The target is a carrier domain-containing protein, of which this sequence may represent a single domain. The site combined a helical surface, an adjoining loop and part of an arginine-rich N-terminal segment.

Target: MALTPHAAGRHRVRERRSATMSTAEEISTLLVANFGTDPLAIAPEVSLRHLRLDSLALEELRLIIEDRMGVDLDDVQLSSRDTVGRLVDLVHRKAAA

Starting antibody Fv: VH: EVQLVESGGGLVQPGGSLRLSCAASGFTLSYYAMHWVRQAPGKGLEWVASIDISSGTTYYADSVKGRFTISADTSKNTAYLQMNSLRAEDTAVYYCARLYTWSIPDVFDYWGQGTLVTVSS VL: DIQMTQSPSSLSASVGDRVTITCRASQSIGDKLAWYQQKPGKAPKLLIYSASSLASGVPSRFSGSRSGTDFTLTISSLQPEDFATYYCQQLYDTSSYTFGQGTKVEIK

In silico complex, binder last:
Amino acid sequence: MALTPHAAGRHRVRERRSATMSTAEEISTLLVANFGTDPLAIAPEVSLRHLRLDSLALEELRLIIEDRMGVDLDDVQLSSRDTVGRLVDLVHRKAAA
Amino acid sequence: EVQLVESGGGLVQPGGSLRLSCAASGFTLSYYAMHWVRQAPGKGLEWVASIDISSGTTYYADSVKGRFTISADTSKNTAYLQMNSLRAEDTAVYYCARLYTWSIPDVFDYWGQGTLVTVSS
Amino acid sequence: DIQMTQSPSSLSASVGDRVTITCRASQSIGDKLAWYQQKPGKAPKLLIYSASSLASGVPSRFSGSRSGTDFTLTISSLQPEDFATYYCQQLYDTSSYTFGQGTKVEIK
């Protein structure tokens, strides 16, 4: 996935160090839209359990990510103890393959 | 539990120096930007300095540029503000604040309780 | 630097009143604006982010809106705990995160 241009001028838009950060935005949008997650509660060190995603919600999340982002997550096991950061890394790797 | 605890404030003479610390717990500094915001007695909030922990990029308000240095030590999960050549107008409560920059929106979502710096002759 | 001009500097209001505070940016900042509430002796508390999004735990009587470079914080029915000072902040120019000068809301 290619990086998009940022806003013009001297103004700093949050820099993306890698496509992982773009993947983070996509997954965060899905969490907010589909699970009602507080956007400010989403952070790389936060567990999916702290976002109140039980095992059924995690399976739903897997399917939504596969559908919306066009990745195959069949061989990925998600646990409620996984962090958002690890989820983003896993999806990013699958999207880059 | 996200917490920010400032320390290092006190009374100092003009021209003196102080170093403020902001100890963070409940999150990892390297994923965020950290800021210092000050408030002179009876006055409004004034942004002072920022550091993007991952890139090391720093920015300063014009009023403190050249005199103050923001830094961080990720091994201690702590941000710092080195204040040199202090002036009476630097007298303020100094807050550290976390800038949420993960996945937008940008906002100062957690603040410490502040530490008072008094610069008086 | 982007200047944030708040008005009014202070206002007096009664419990139950609708209160409107405005903040004007000196240039376009998109939706990169936050509103904070500060009570004496306390750190600021986030109310609104991204111009109009309500922070978690903030009562629904608070709302934010944007028209161009004009931003508005509205309290639909003022409560006793809402007497405080309110600040806007632009978060567009990351080299200078400027605040408005504040609006003190006092009991009439």

Binder residues carry the prefix H: or L: for the heavy or light chain, target residues have none, and numbering is sequential along each chain. All structures, and all verdicts on whether binding rose, fell or held, were computed rather than measured.

At the start, CDR-H3 lay against A24, S28 and the loop from P39 to P44, while H:D52 formed a salt bridge with R12.

## Step 1: H:109 and L:97

With D to Y at position H:109 and Y to E at position L:97, the modelled interface deteriorated. Neither original residue had a steady target contact, and the variant could not be placed reliably, so the cause remained unclear.

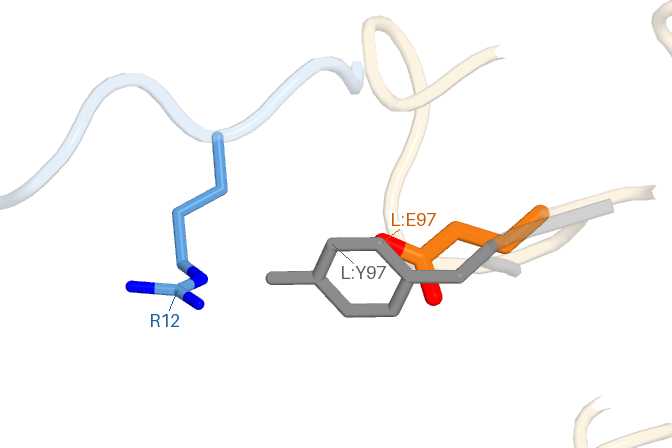
Y to E at position L:97 near R12, overlaid on the earlier pose, with the old side chain gray, the new one orange and target residues blue. Here and below, any dashes link polar atoms that lie close in one sampled model; the text follows the consensus of the predictions, so the two can differ.

## Step 2: H:101

T to W at position H:101 scored level with the parent sequence and was not kept. The threonine had only grazed R14, and the model was too uncertain to show where the indole went.

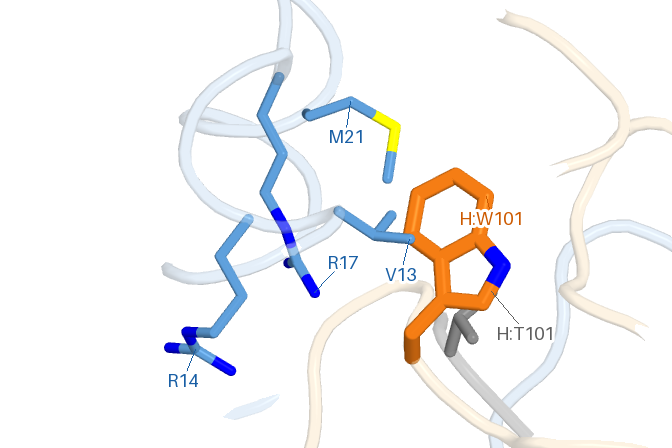
T to W at position H:101, with V13, R14, R17 and M21.

## Step 3: H:26 and H:32

G to K at position H:26, paired with Y to F at position H:32, scored below the parent sequence. No dependable pose emerged. Phenylalanine cannot make the hydrogen bond that H:Y32 gave E45, a plausible cost, although replacing the flexible glycine at the fringe of E45 may also have mattered.

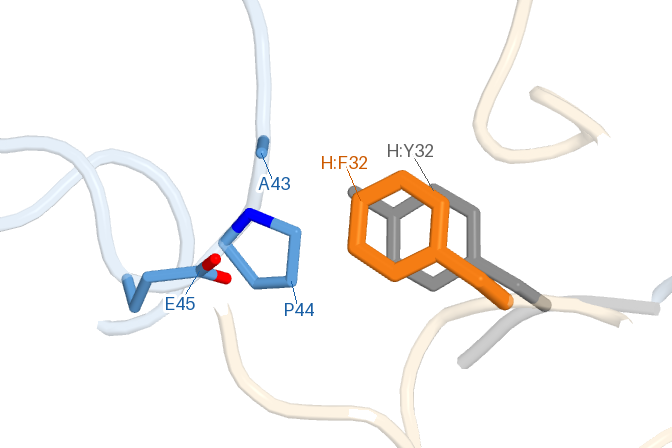
Y to F at position H:32, with A43, P44 and E45.

## Step 4: H:104 and L:95

I to A at position H:104 and S to G at position L:95 made little difference and were set aside. The isoleucine had brushed R16 and E25, and the serine had hydrogen-bonded to R10. Neither seemed essential, though the variant's placement was uncertain.

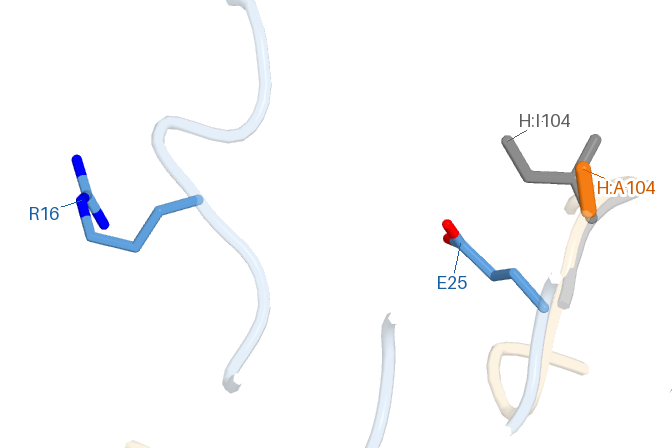
I to A at position H:104, with R16 and E25.

## Step 5: H:101 and L:95

Combining T to E at position H:101 with S to W at position L:95 made the modelled interface deteriorate. The pair replaced a glancing contact with R14 and the serine's bond to R10, but without a trustworthy pose neither the added charge nor the bulk could be blamed.

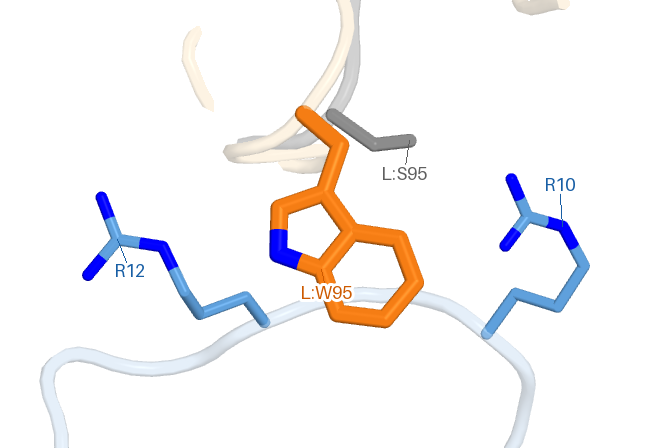
S to W at position L:95, overlaid on the earlier pose, with R10 and R12.

## Step 6: H:59

After Y to E at position H:59, the modelled interface was essentially unchanged in quality, and the parent sequence stayed. The tyrosine had skimmed R12; glutamate, despite its complementary charge, found no steady partner. The binder shifted, and H:W102 lost contact with A43.

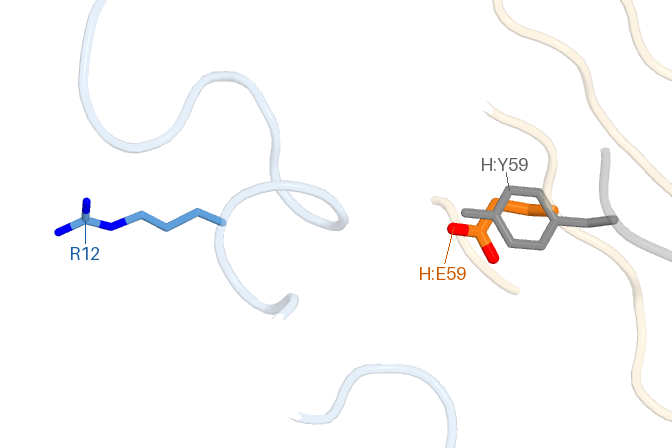
Y to E at position H:59, with R12.

## Step 7: H:103

S to T at position H:103 improved the modelled interface and was carried forward. Serine had hydrogen-bonded to S28, whereas threonine, in a shifted pose, packed against A24, E25 and S28. Its extra methyl group probably filled space along the helix while leaving a hydroxyl available.

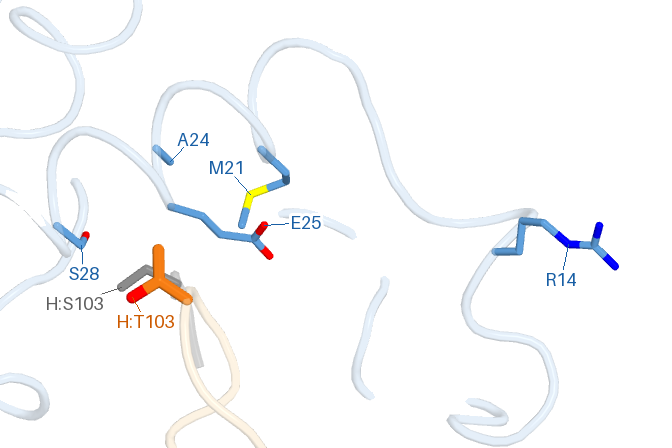
S to T at position H:103, with R14, M21, A24, E25 and S28.

## Step 8: H:31 and H:100

Y to V at position H:31 together with Y to R at position H:100 scored far above the parent sequence, and both were adopted. H:Y100 had hydrogen-bonded to the backbone of P39 and I42. Arginine kept those bonds and the packing on L40, and added a bond to the L40 backbone; its guanidinium can donate to several carbonyls at once. H:V31 retained P44 and exchanged E45 for H6.

As the pose moved, H:W102 left M21 and I42 for G85 and V88, and H:T103 gave up E25 but bonded to the A24 backbone. The gain could not be divided between the mutations.

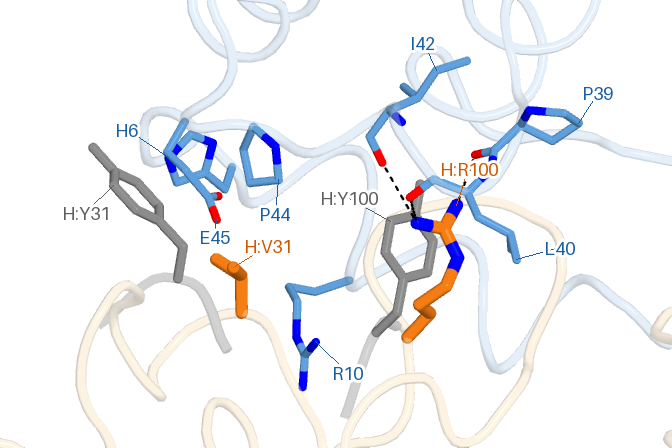
Y to R at position H:100 and Y to V at position H:31, with H6, R10, P39, L40, I42, P44 and E45.

## Step 9: H:30 and H:105

The modelled interface deteriorated sharply with S to A at position H:30 and P to L at position H:105, and no reliable pose remained. The serine had no steady contact, whereas the proline rested on P39 and L40 and presumably stiffened CDR-H3. That made its loss the likelier cause, though it was not tested alone.

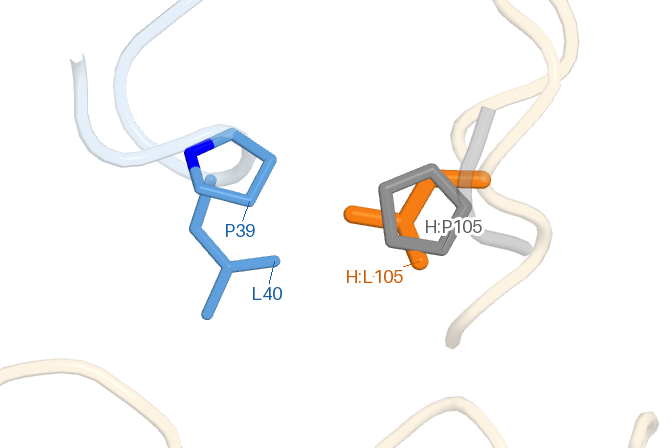
P to L at position H:105, with P39 and L40.

## Step 10: H:52

D to E at position H:52 scored on a par with the parent sequence and was dropped. The aspartate's initial salt bridge with R12 had already gone, and the longer acid found no lasting partner either.

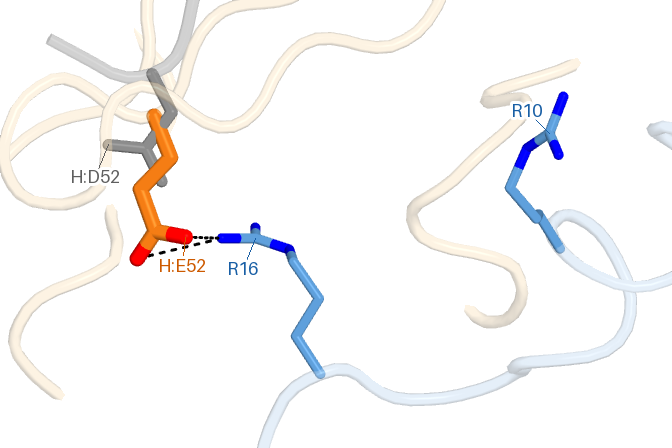
D to E at position H:52, with R10 and R16.

## Step 11: H:31 and H:106

V to I at position H:31 plus D to R at position H:106 had no appreciable effect, so neither was retained. Isoleucine kept the packing on P44 but lost H6. At H:106, neither acid nor base engaged the target steadily.

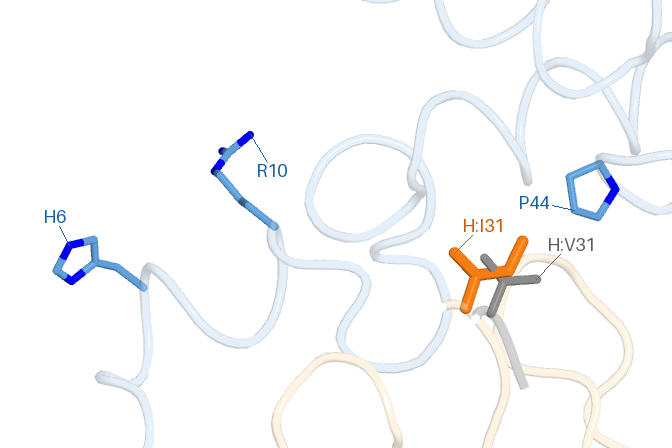
V to I at position H:31, with H6, R10 and P44.

## Step 12: L:49

Y to M at position L:49 scored far below the parent sequence. This framework tyrosine had packed against L40, and the variant could not be positioned with confidence. A flexible methionine was probably a poor substitute for a flat, rigid ring under the leucine.

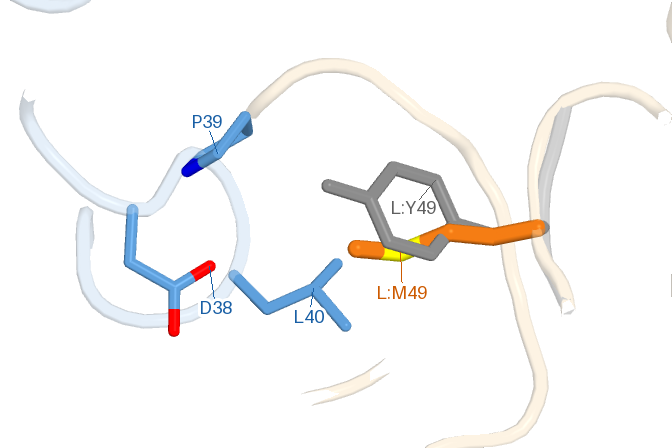
Y to M at position L:49, overlaid on the earlier pose, with D38, P39 and L40.

## Step 13: L:56

With S to E at position L:56, the modelled interface deteriorated. Serine had sat at the edge of D38; glutamate brought a second negative charge close to it, and the pose shifted. Repulsion was the natural explanation.

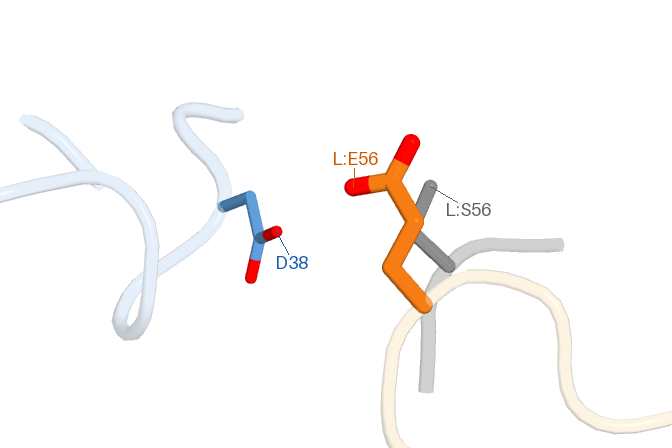
S to E at position L:56, with D38.

## Step 14: H:31

V to F at position H:31 scored about the same as the parent sequence, which kept its valine. Like isoleucine, phenylalanine held P44 and lost H6, suggesting that this position tolerated hydrophobic side chains of quite different sizes.

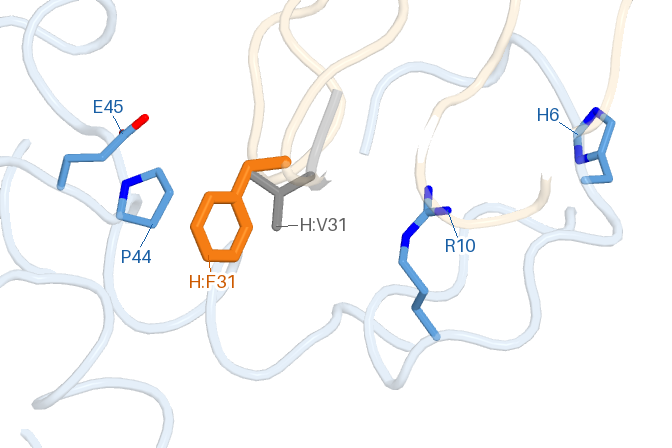
V to F at position H:31, with H6, R10, P44 and E45.

## Step 15: H:100

R to F at position H:100 caused a large deterioration in the modelled interface. The ring still packed on L40, but the backbone hydrogen bonds to P39, L40 and I42 vanished. H:W102 slid back toward M21 and I42, losing G85, while H:T103 lost its bond to A24 and displaced H:I104 as a contact for E25. Since both tyrosine and arginine had bonded to the loop, a donor here appeared to anchor CDR-H3.

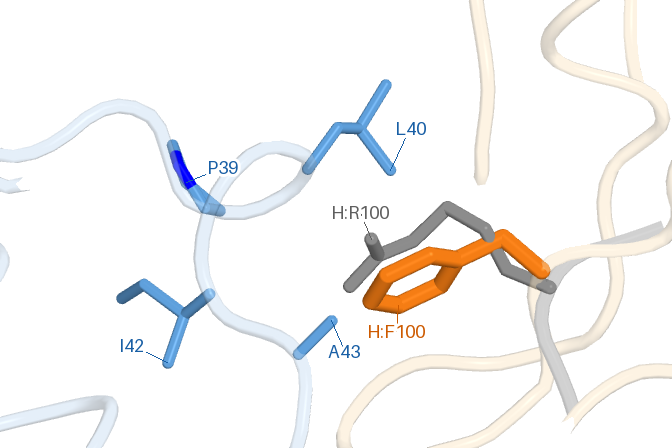
R to F at position H:100, with P39, L40, I42 and A43.

## Step 16: H:101

T to R at position H:101 scored well below the parent sequence, by a wide margin. Threonine had lightly touched R10, and arginine only grazed E15 and R17. In the shifted pose, H:R100 lost its bond to L40 and H:P105 left P39. A positive charge beside the arginine-rich segment may have unsettled these neighbours.

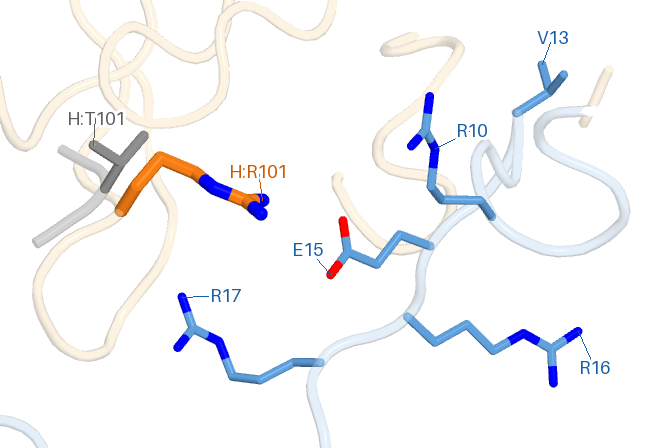
T to R at position H:101, with R10, V13, E15, R16 and R17.

## Step 17: H:54 and H:102

When S to A at position H:54 accompanied W to L at position H:102, the modelled interface deteriorated severely and the pose became indeterminate. The serine had no steady contact, but the tryptophan had packed against G9, A24, A43, P44, V84, G85 and V88. Leucine probably could not fill that space, although the pairing left this unproven.

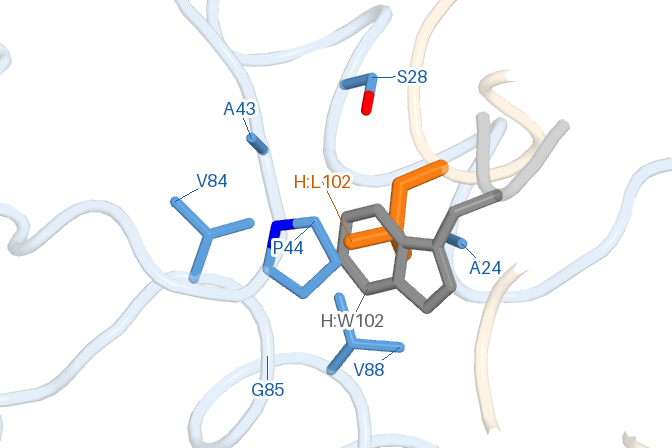
W to L at position H:102, with A24, S28, A43, P44, V84, G85 and V88.

## Step 18: H:101 and H:106

T to V at position H:101 with D to Y at position H:106 improved the modelled interface, and both entered the parent sequence. Valine shed the marginal contact with R10. Tyrosine, in an adjusted pose, hydrogen-bonded to E25, where aspartate and arginine had found no steady partner. That bond may explain the gain, but neither mutation was tried separately.

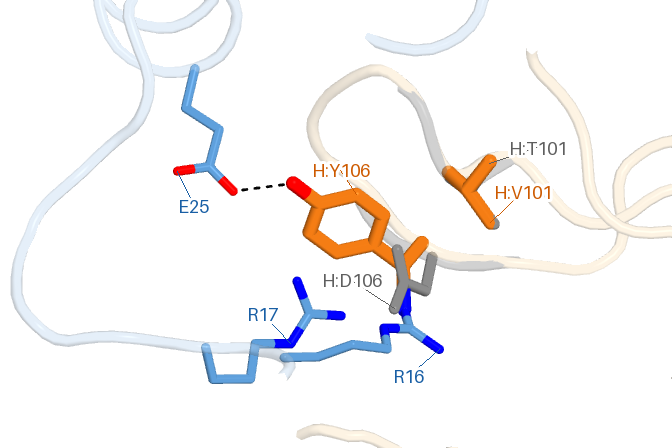
D to Y at position H:106 and T to V at position H:101, with the old binder overlaid on the new pose, near R16, R17 and E25.

## What the target wants

The best design came from step 18 and scored far above the start, with a confidently predicted interface. It carried the new residues H:V31, H:R100, H:V101, H:T103 and H:Y106.

Final design: VH: EVQLVESGGGLVQPGGSLRLSCAASGFTLSVYAMHWVRQAPGKGLEWVASIDISSGTTYYADSVKGRFTISADTSKNTAYLQMNSLRAEDTAVYYCARLRVWTIPYVFDYWGQGTLVTVSS VL: DIQMTQSPSSLSASVGDRVTITCRASQSIGDKLAWYQQKPGKAPKLLIYSASSLASGVPSRFSGSRSGTDFTLTISSLQPEDFATYYCQQLYDTSSYTFGQGTKVEIK

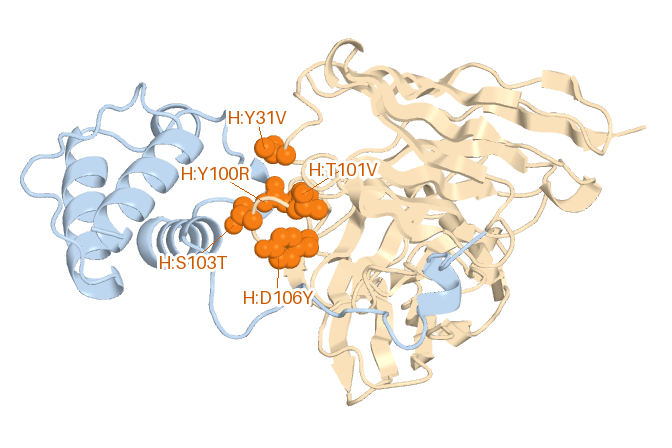
The final complex, with the target pale blue, the binder pale orange and side chains that differ from the start as orange spheres.

The predictions favored an interface carried by CDR-H3. H:100 needed a hydrogen-bond donor, best supplied here by arginine, for the backbone of P39, L40 and I42. Threonine at H:103 both packed and bonded along the helix at A24 and S28, and the framework ring of L:Y49 supported L40. Evidence from paired mutations also favored tryptophan at H:102 between A24, P44 and V88, proline at H:105 against P39 and L40, and tyrosines at H:32 and H:106 for E45 and E25.

H:31 accepted various hydrophobic residues against P44. L:D93 formed salt bridges with R12 and R14 in the final model but was never varied. The predictions argued against a purely hydrophobic ring at H:100, methionine at L:49, arginine at H:101 and an acid at L:56 beside D38.